The target was ribonuclease P protein component 4: MPNNERSPQRTRKRKNRKHRFQVLSQEDYEAQIVSLLKKADEIISKDMDKAQQFAKQARKIQMKTRIKFPPEWKKRFCKHCRTFLYPGINCRVRLSSTNRVIAIKCNHCNKYTRIPYYRSKEAKNELQY

The starting antibody Fv, with heavy (HC) and light (LC) chains each numbered sequentially: VH: QVQLQESGPGLVKPSETLSLTCTVSGFPVSKSYWHWVRQAPGKGLEWLGVIDTKGRTEYNTPFTSRLTISVDTSKNQFSLKLSSVTAADTAVYYCARLSTANDTHWGQGTLVTVSS VL: EIVLTQSPDFQSVTPKEKVTITCRASQSVDMMLHWYQQKPDQSPKLLIKHADELASGIPSRFSGSGSGTDFTLTINSLEAEDAATYYCQQVDDSPVTFGQGTKLEIK

Co-folded model of the target and the binder:
């Protein structure tokens, strides 16, 4: 029964145009998001709480502007609790050769995220975060 | 290499329309967000409005009934029209690209005096 | 509308001293806060973007800090050419707004 879920789309588009005009371009908002994520990355070993605040601010900008989150940073967030992740500090990353996945355990919520991989070279590059 | 230059009359009579043009060099006018900002003598900066890459505009609240921003892609220009001016509209008017992914670019500014 | 309040309005400063200017937003602007320098008869010049990122070509004696509602511009060792008016600007929400300005003079 897929048709019932499509009926409100036209109404949403009209309301969204009325409520928001972004005064900067998508590239400008992307630059701000990347700046915040780099700050979170730089300070997380010294001040976890501050790092999480920067990461939350980046997500807040993305939700407010509805731009696509930078793809290279998406895997740095736990899919379950949204905690900003740094391997070796607040998450553990392991390769499972048998299942051909990268297993990421979030130390905050203790849940796993599994990412399929095709070659070990690609998996090593992703682990160097 | 992006450069902005304001042009237009420096003197406008009360109740008439203030009209300014910003000529853009080194970047296509259709490919960025363009802003107008003004500064009354001895006062601070006041944002007037913006036009986006699709020609959509947003104006600061006091100006919504009087302000029009438009783009002329054939001349690589964007323009400001402010109707029904009074002495309170006397200011230096700046056109600007307020991008922060790259640094901002401002015109040199042009003084418009509203006087009889 | 987001109101930006700068402090102080005016400051007379001896060369080589440290100068601090603050900007307070009426609601959080996260890191969407920028600083400009404006000298008489000139257009504004970007100093700091994203609250703490130095703009291209700006001397390292300038720095910015803060997030949310409270922001600071610092000039570590004031030079004579730093006499100017300084503005903070938020671009988090329409309308774009500026602080009222802080005028720095050299003693």
């Amino acid at each position: 029964m897929p048709n019932n879920e499509r009926s409100p789309q036209r109404t949403r588009k009209r309301k969204n145009r009325k409520h928001r005009f972004q005064v900067l371009s998508q590239e400008d908002y992307e630059a701000q998001i990347v700046s915040l994520l780099k700050k979170a990355d730089e300070i997380i070993s010294k001040d976890m709480d501050k790092a999480q605040q920067f990461a939350k601010q980046a997500r807040k900008i993305q939700m407010k502007t509805r731009i696509k989150f930078p793809p290279e940073w998406k895997k740095r967030f736990c899919k379950h609790c949204r905690t900003f992740l740094y391997p070796g500090i607040n998450c553990r990353v392991r390769l499972s050769s048998t299942n051909r996945v990268i297993a990421i355990k979030c130390n905050h919520c203790n849940k796993y995220t599994r990412i399929p991989y095709y070659r070990s070279k690609e998996a090593k590059n992703e682990l160097q975060y | 290499q992006v450069q902005l230059q304001e042009s237009g009359p420096g003197l406008v009579k009360p109740s008439e329309t203030l009209s300014l043009t910003c000529t853009v060099s080194g970047f296509p006018v259709s490919k960025s967000y363009w802003h107008w900002v003004r500064q009354a003598p001895g006062k601070g900066l006041e944002w007037l409005g913006v036009i986006d890459t699709k020609g959509r505009t947003e104006y600061n609240t006091p100006f919504t009934s009087r302000l029009t921003i438009s783009v002329d892609t054939s001349k690589n220009q964007f323009s400001l029209k402010l109707s029904s001016v009074t002495a309170a509209d006397t200011a230096v008017y700046y056109c600007a690209r307020l991008s922060t992914a790259n640094d901002t670019h401002w015109g040199q500014g042009t003084l418009v005096t509203v006087s009889s | 509308e987001i109101v930006l309040t700068q402090s102080p309005d005016f400051q007379s400063v001896t060369p080589k001293e440290k100068v601090t200017i603050t900007c307070r937003a009426s609601q959080s602007v996260d890191m969407m806060l920028h600083w400009y320098q404006q000298k008489p008869d000139q257009s504004p010049k970007l100093l700091i973007k994203h609250a703490d990122e130095l703009a291209s070509g700006i001397p390292s004696r300038f720095s910015g800090s803060g997030s949310g509602t409270d922001f600071t511009l610092t000039i570590n060792s004031l030079e004579a050419e730093d006499a100017a008016t300084y503005y903070c600007q938020q671009v988090d929400d329409s309308p774009v707004t500026f602080g009222q300005g802080t005028k720095l003079e050299i003693k």

Every structure and every effect on binding described here was computed, so each is a plausible estimate rather than a measurement.

## Variant 1: HC S99H and LC V91F

The first variant paired HC S99H with LC V91F and was predicted to be severely damaging. In the starting design, HC Ser99 in CDR-H3 hydrogen-bonded to target Asp28, and LC Val91 in CDR-L3 rested against target Leu24. Both replacements were bulkier, so crowding may have been the cause, but the complex could not be modelled reliably enough to tell. The starting antibody remained the working design.

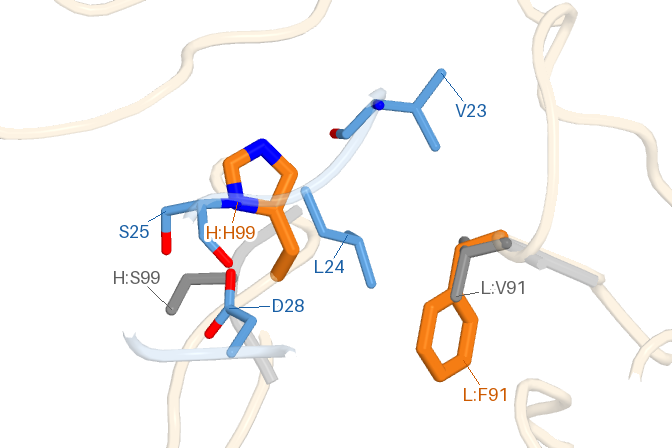
HC S99H and LC V91F near target Leu24 and Asp28, with old side chains gray, new ones orange and target residues blue. Throughout, dashed lines are the polar contacts of just the one model drawn; some don't hold up in repeat predictions, and the text doesn't count them.

## Variant 2: HC R56E and E58S

In CDR-H2, HC R56E and E58S together left predicted affinity about the same. Position 56 only grazed target Phe21 whether it carried a positive or a negative charge, and serine at 58 lay against that ring as glutamate had. Charge seemed to matter little here, and neither mutation was kept.

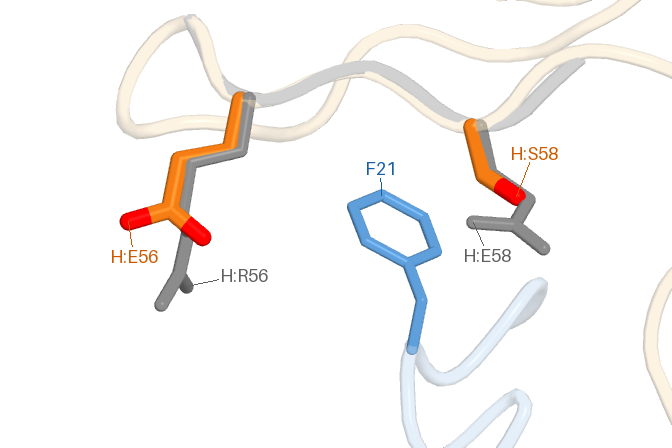
HC R56E and E58S beside target Phe21.

## Variant 3: LC D30L and M31Q

With LC D30L and M31Q in CDR-L1, the modelled interaction got stronger. Leucine gave up a salt bridge to target Lys60 but covered more of the helix, touching Gln57, Lys60 and Ile61. Glutamine preserved position 31's backbone hydrogen bond to target Gln32 and its contact with Leu36, and added a hydrogen bond to Lys39.

Nearby, LC Met32 reached target Ile61, the LC His50 backbone bonded to target Lys39, and LC Ser67 bonded to target Gln57. Neither mutation could be credited alone, and both entered the working design.

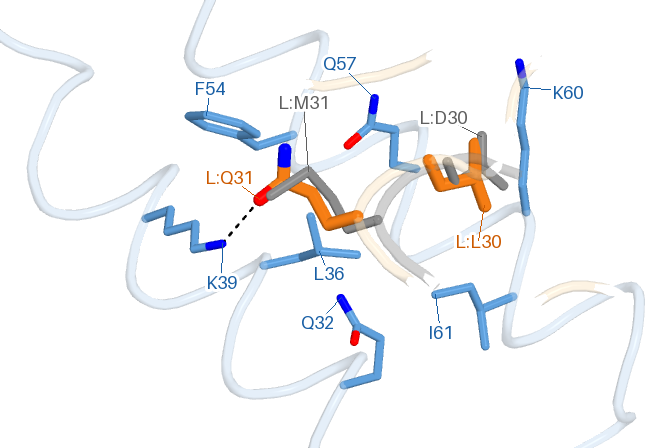
LC D30L and M31Q among target Gln32, Leu36, Lys39, Gln57, Lys60 and Ile61.

## Variant 4: HC Y33F and LC L30D

HC Y33F, combined with the reversion LC L30D, was predicted to be tolerated, with no real change. In CDR-H1, phenylalanine covered target Val23, Leu24 and Ser25 just as tyrosine had. LC Asp30 regained its salt bridge to target Lys60, while contact with Ile61 and the LC Gln31 backbone bond to target Gln32 were lost. So leucine may not have been essential to the previous gain, unless phenylalanine offset its removal. The working design stayed as it was.

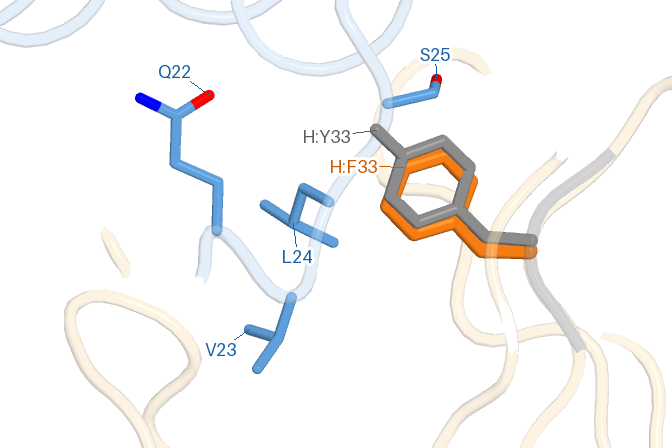
HC Y33F against target residues Gln22 to Ser25.

## Variant 5: LC D92Y

The single CDR-L3 mutation LC D92Y gave higher predicted affinity. Aspartate had formed a salt bridge with target Lys64. Tyrosine instead lay against that lysine, while the backbone hydrogen bond to it survived. Remember that lysine has a long hydrocarbon stem beneath its charge: covering it with a ring was probably worth more here than pairing with the tip. Tyr92 was carried forward.

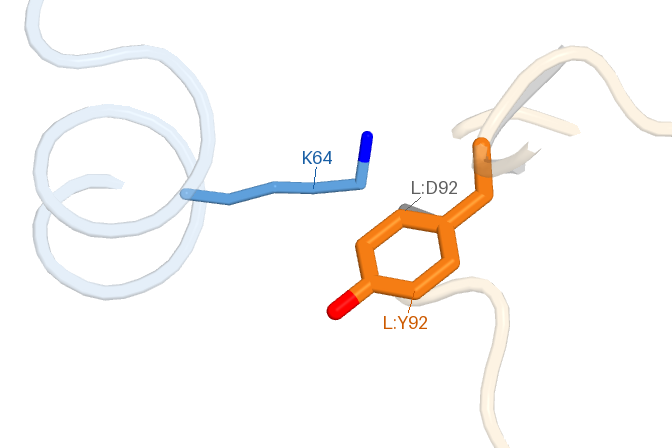
LC D92Y next to target Lys64.

## Variant 6: HC A101G and LC D52Y

Next came HC A101G with LC D52Y, a pair expected to hurt badly. In CDR-H3, alanine had touched target Glu27 and Asp28 and bonded to Asp28 through its backbone, whereas the more flexible glycine hardly engaged the helix. In CDR-L2, tyrosine traded a salt bridge with target Lys39 for hydrogen bonds to Ser35 and packing against Lys39 and Phe54. Neighboring LC bonds to target Lys39 and Gln57 also disappeared. Either site could have caused the drop, and both mutations were set aside.

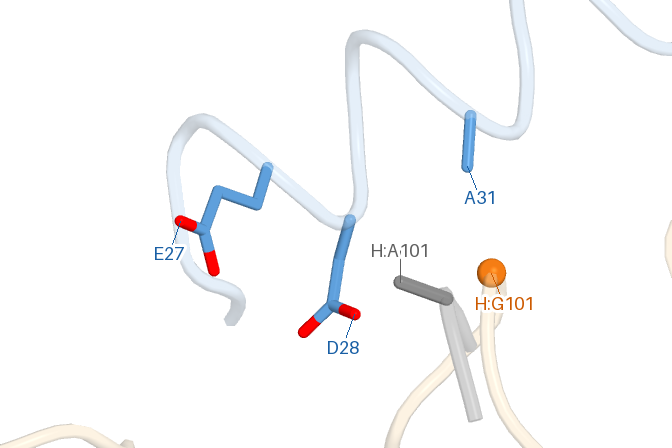
HC A101G facing target Glu27, Asp28 and Ala31.

## Variant 7: HC R56M

HC R56M was neither superior nor inferior by the score. Like arginine and glutamate before it, methionine merely brushed target Phe21. This CDR-H2 position appeared too peripheral for its chemistry to count, and the working design retained arginine.

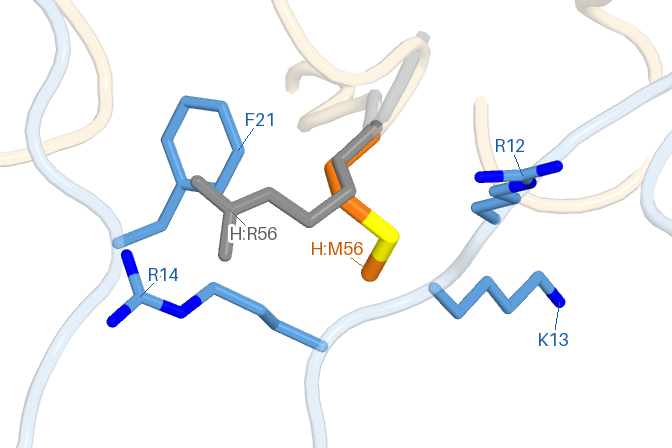
HC R56M with target Arg12, Lys13, Arg14 and Phe21, the old binder superimposed on the new pose.

## Variant 8: HC D52S and LC S94V

When HC D52S was combined with LC S94V, predicted affinity was lower. Serine in CDR-H2 still met target Phe21. In CDR-L3, valine pressed against target Val23, which the original serine had scarcely reached, but the framework residue HC Trp47 lost its own contact with Val23. The new contact may simply have displaced a more useful one. The pair was dropped.

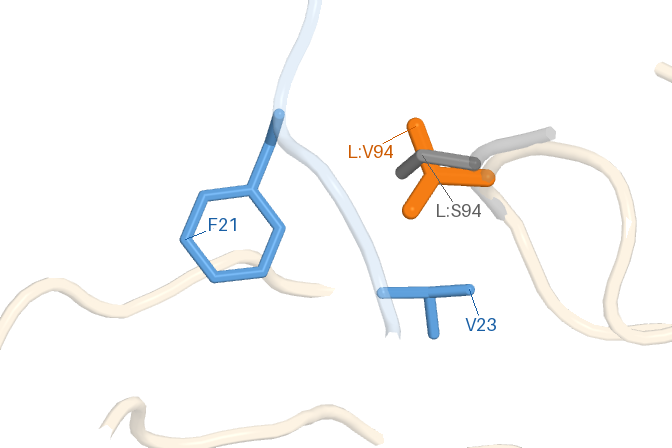
LC S94V near target Phe21 and Val23.

## Variant 9: HC D52N and LC M32N

Two mutations to asparagine, HC D52N and LC M32N, made the modelled interaction weaker. HC Asn52 stayed against target Phe21. The visible change was in CDR-L1, where methionine had spanned target Tyr29, Gln32 and Ile61. Asparagine reached only Gln32, gaining a hydrogen bond to it as LC His50 lost one. Reduced nonpolar contact was a plausible cause, although the loss of the HC charge could also have contributed. Neither was adopted.

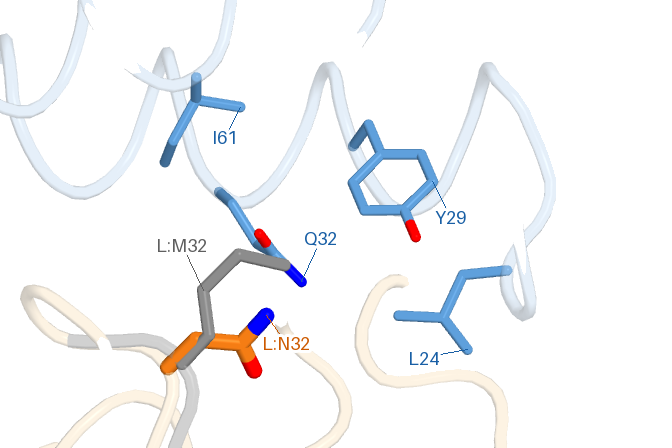
LC M32N amid target Leu24, Tyr29, Gln32 and Ile61.

## Variant 10: LC Y92E and S94I

The CDR-L3 pair LC Y92E and S94I was far inferior by the score. Glutamate replaced ring packing on target Lys64 with a salt bridge, reversing the exchange in variant 5. Isoleucine met target Phe21 and Val23, but HC Trp47 lost Val23 and HC His35 lost its hydrogen bond to that residue's backbone. Once again, a branched side chain at 94 may have intruded on the heavy chain's hold. The working design was unchanged.

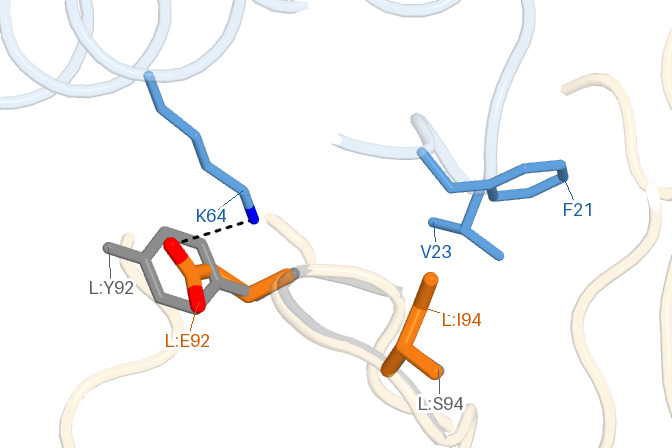
LC Y92E and S94I with target Phe21, Val23 and Lys64, the old binder overlaid on the new pose.

## Variant 11: HC V50I and LC Y92E

LC Y92E appeared again, now with HC V50I, and the combination was predicted to be damaging. Glutamate formed salt bridges with target Arg20 and Lys64, and isoleucine in CDR-H2 touched target Val23 as well as Phe21. Yet HC His35 and Trp47 both let go of Val23. The added contacts apparently could not make up for those losses and the missing tyrosine ring, and the variant was discarded.

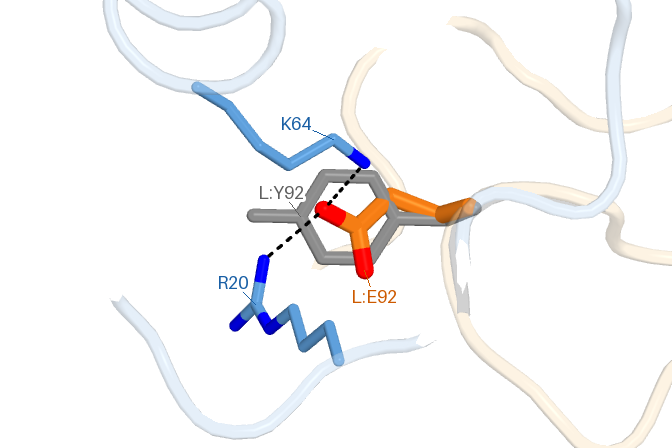
LC Y92E with target Arg20 and Lys64, the old binder aligned to the new pose.

## Variant 12: HC V50F and LC H50L

HC V50F together with LC H50L lowered predicted affinity. The binder shifted on the target: HC Phe50 met target His19 and Val23 instead of Phe21, HC Asp52 and Glu58 also left Phe21, and HC Trp47 lost Val23. In CDR-L2, leucine still touched target Gln32, but the side-chain hydrogen bond to it and the backbone bond to Lys39 were gone. Excess bulk at one site and lost polarity at the other were both possible causes. Neither mutation went forward.

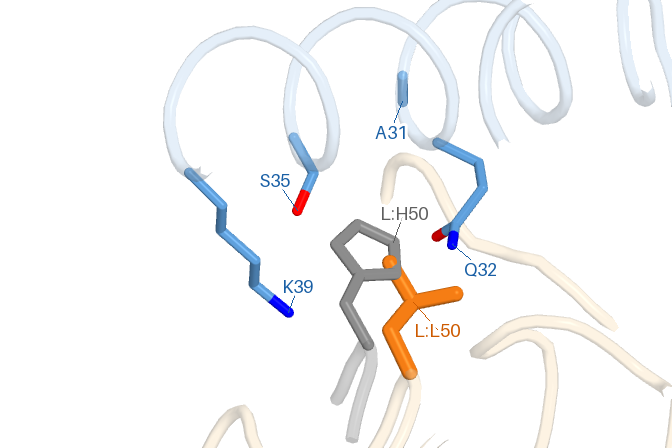
LC H50L alongside target Ala31, Gln32, Ser35 and Lys39.

## Variant 13: HC L98G and LC L30F

With HC L98G and LC L30F, the modelled interaction got much weaker. Phenylalanine touched the same target residues as LC Leu30, though LC Met32 lost target Ile61 and LC His50 lost its bonds to target Gln32 and Lys39. HC position 98 made only glancing contact before and after, so direct contacts hardly explained the size of the drop. Glycine may have removed internal support for CDR-H3, or the ring may have nudged its neighbors. Both leucines stayed.

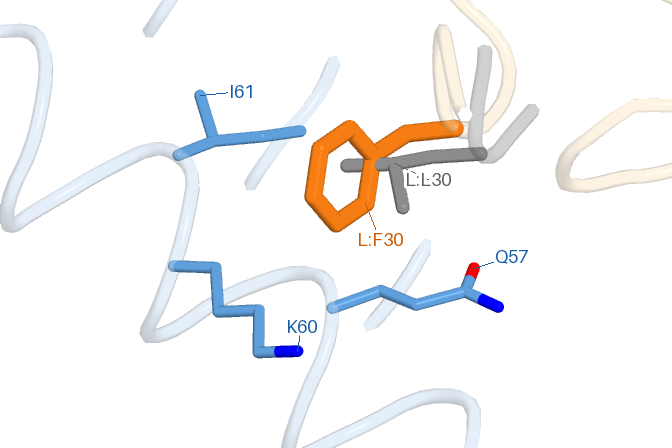
LC L30F against target Gln57, Lys60 and Ile61.

## Variant 14: HC Y33K

On its own, HC Y33K was predicted to be tolerated but brought no gain. Tyrosine had lain across target Val23, Leu24 and Ser25. Lysine packed only against Leu24 but hydrogen-bonded to the target backbone at Gln22 and Leu24. A loop often leaves backbone carbonyls available, and reaching them seemed to compensate for the missing ring. The working design kept tyrosine.

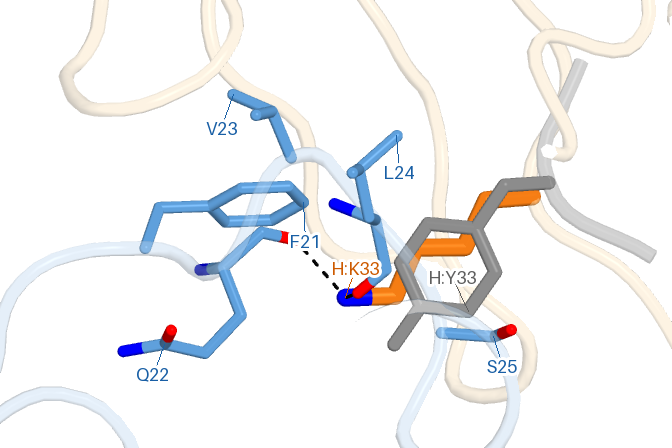
HC Y33K along target residues Phe21 to Ser25.

## Variant 15: LC M32V and V91T

LC M32V and V91T were jointly predicted to be advantageous. Valine in CDR-L1 gave up target Tyr29 but held Gln32 and, unlike the earlier asparagine, Ile61. Threonine in CDR-L3, similar in shape to the valine it replaced, stayed against target Leu24 and gained a hydrogen bond from its backbone to Tyr29. Together these apparently outweighed the loss of the LC His50 bond to target Gln32. Both mutations joined the working design.

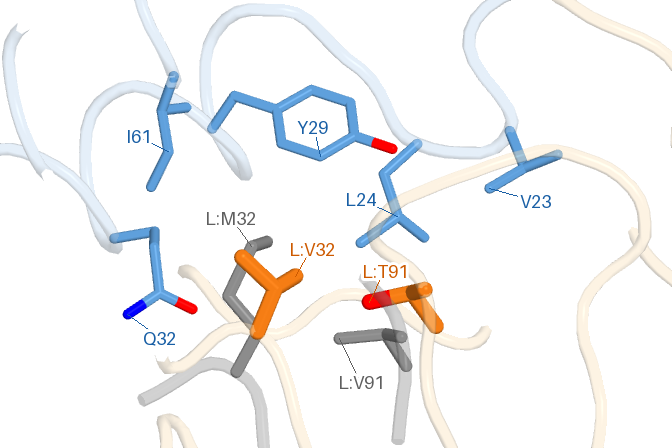
LC M32V and V91T among target Leu24, Tyr29, Gln32 and Ile61.

## Variant 16: HC Y33S and S99H

For HC Y33S with S99H, predicted affinity was far lower. Serine was left with little contact along target Val23 to Ser25. Histidine still hydrogen-bonded to target Asp28 and now packed against it, but HC Ala101 lost its packing there. The backbone bonds from LC Gln31 to target Gln32 and from LC Tyr92 to target Lys64 also vanished. S99H had now featured in two large losses, though never alone, and this pair was rejected.

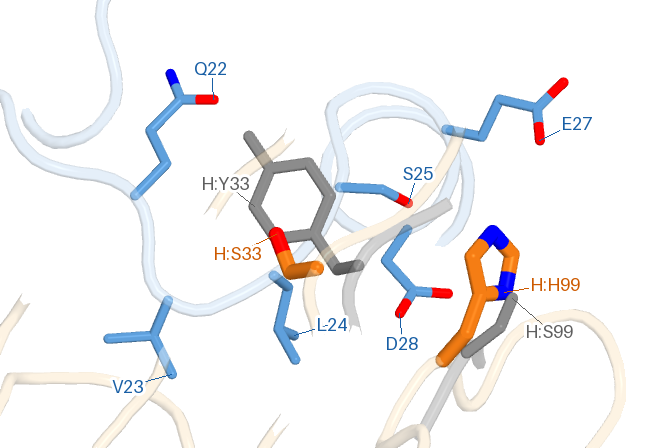
HC Y33S and S99H near target Gln22 to Ser25, Glu27 and Asp28.

## The final design

The best design was variant 15, carrying LC D30L, M31Q, M32V, V91T and D92Y with an unchanged heavy chain. It was far superior to the start by the score, and its interface was modelled with confidence.

Its sequence was: VH: QVQLQESGPGLVKPSETLSLTCTVSGFPVSKSYWHWVRQAPGKGLEWLGVIDTKGRTEYNTPFTSRLTISVDTSKNQFSLKLSSVTAADTAVYYCARLSTANDTHWGQGTLVTVSS VL: EIVLTQSPDFQSVTPKEKVTITCRASQSVLQVLHWYQQKPDQSPKLLIKHADELASGIPSRFSGSGSGTDFTLTINSLEAEDAATYYCQQTYDSPVTFGQGTKLEIK

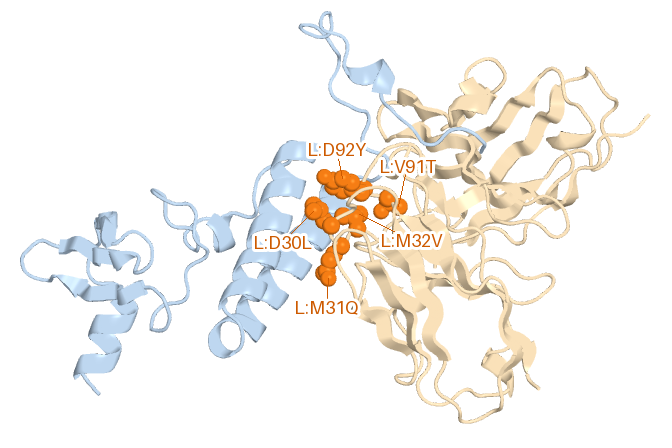
The whole final complex, with the target pale blue, the binder pale orange and side chains that differ from the start as orange spheres.

So what did this target want from a binder? Along its loop from Phe21 to Ser25, the predictions favored preserving the existing fit. HC His35 and Trp47 held target Val23, and every variant that enlarged HC Val50 or LC Ser94 disturbed that hold and fared worse, though always alongside a second mutation. HC position 33 seemed to need reach, which tyrosine, phenylalanine or lysine supplied, whereas HC position 56 accepted varied chemistry. At target Asp28, the favored CDR-H3 used small Ser99 and the backbones of Thr100 and Ala101. Histidine at HC 99 and glycine at HC 98 or 101 looked best avoided.

Along the target's helices, the predictions favored moderately sized nonpolar residues at LC 30 and 32 against Ile61, and compact threonine at LC 91 beside target Leu24 and Tyr29. They also treated two target lysines differently. Lys64 was better served by an aromatic ring at LC 92 than by an acid, while Lys39 in the best design kept a polar network from LC Gln31, His50 and Asp52. Extra bulk or an extra salt bridge was generally not expected to help when it came at the cost of these contacts.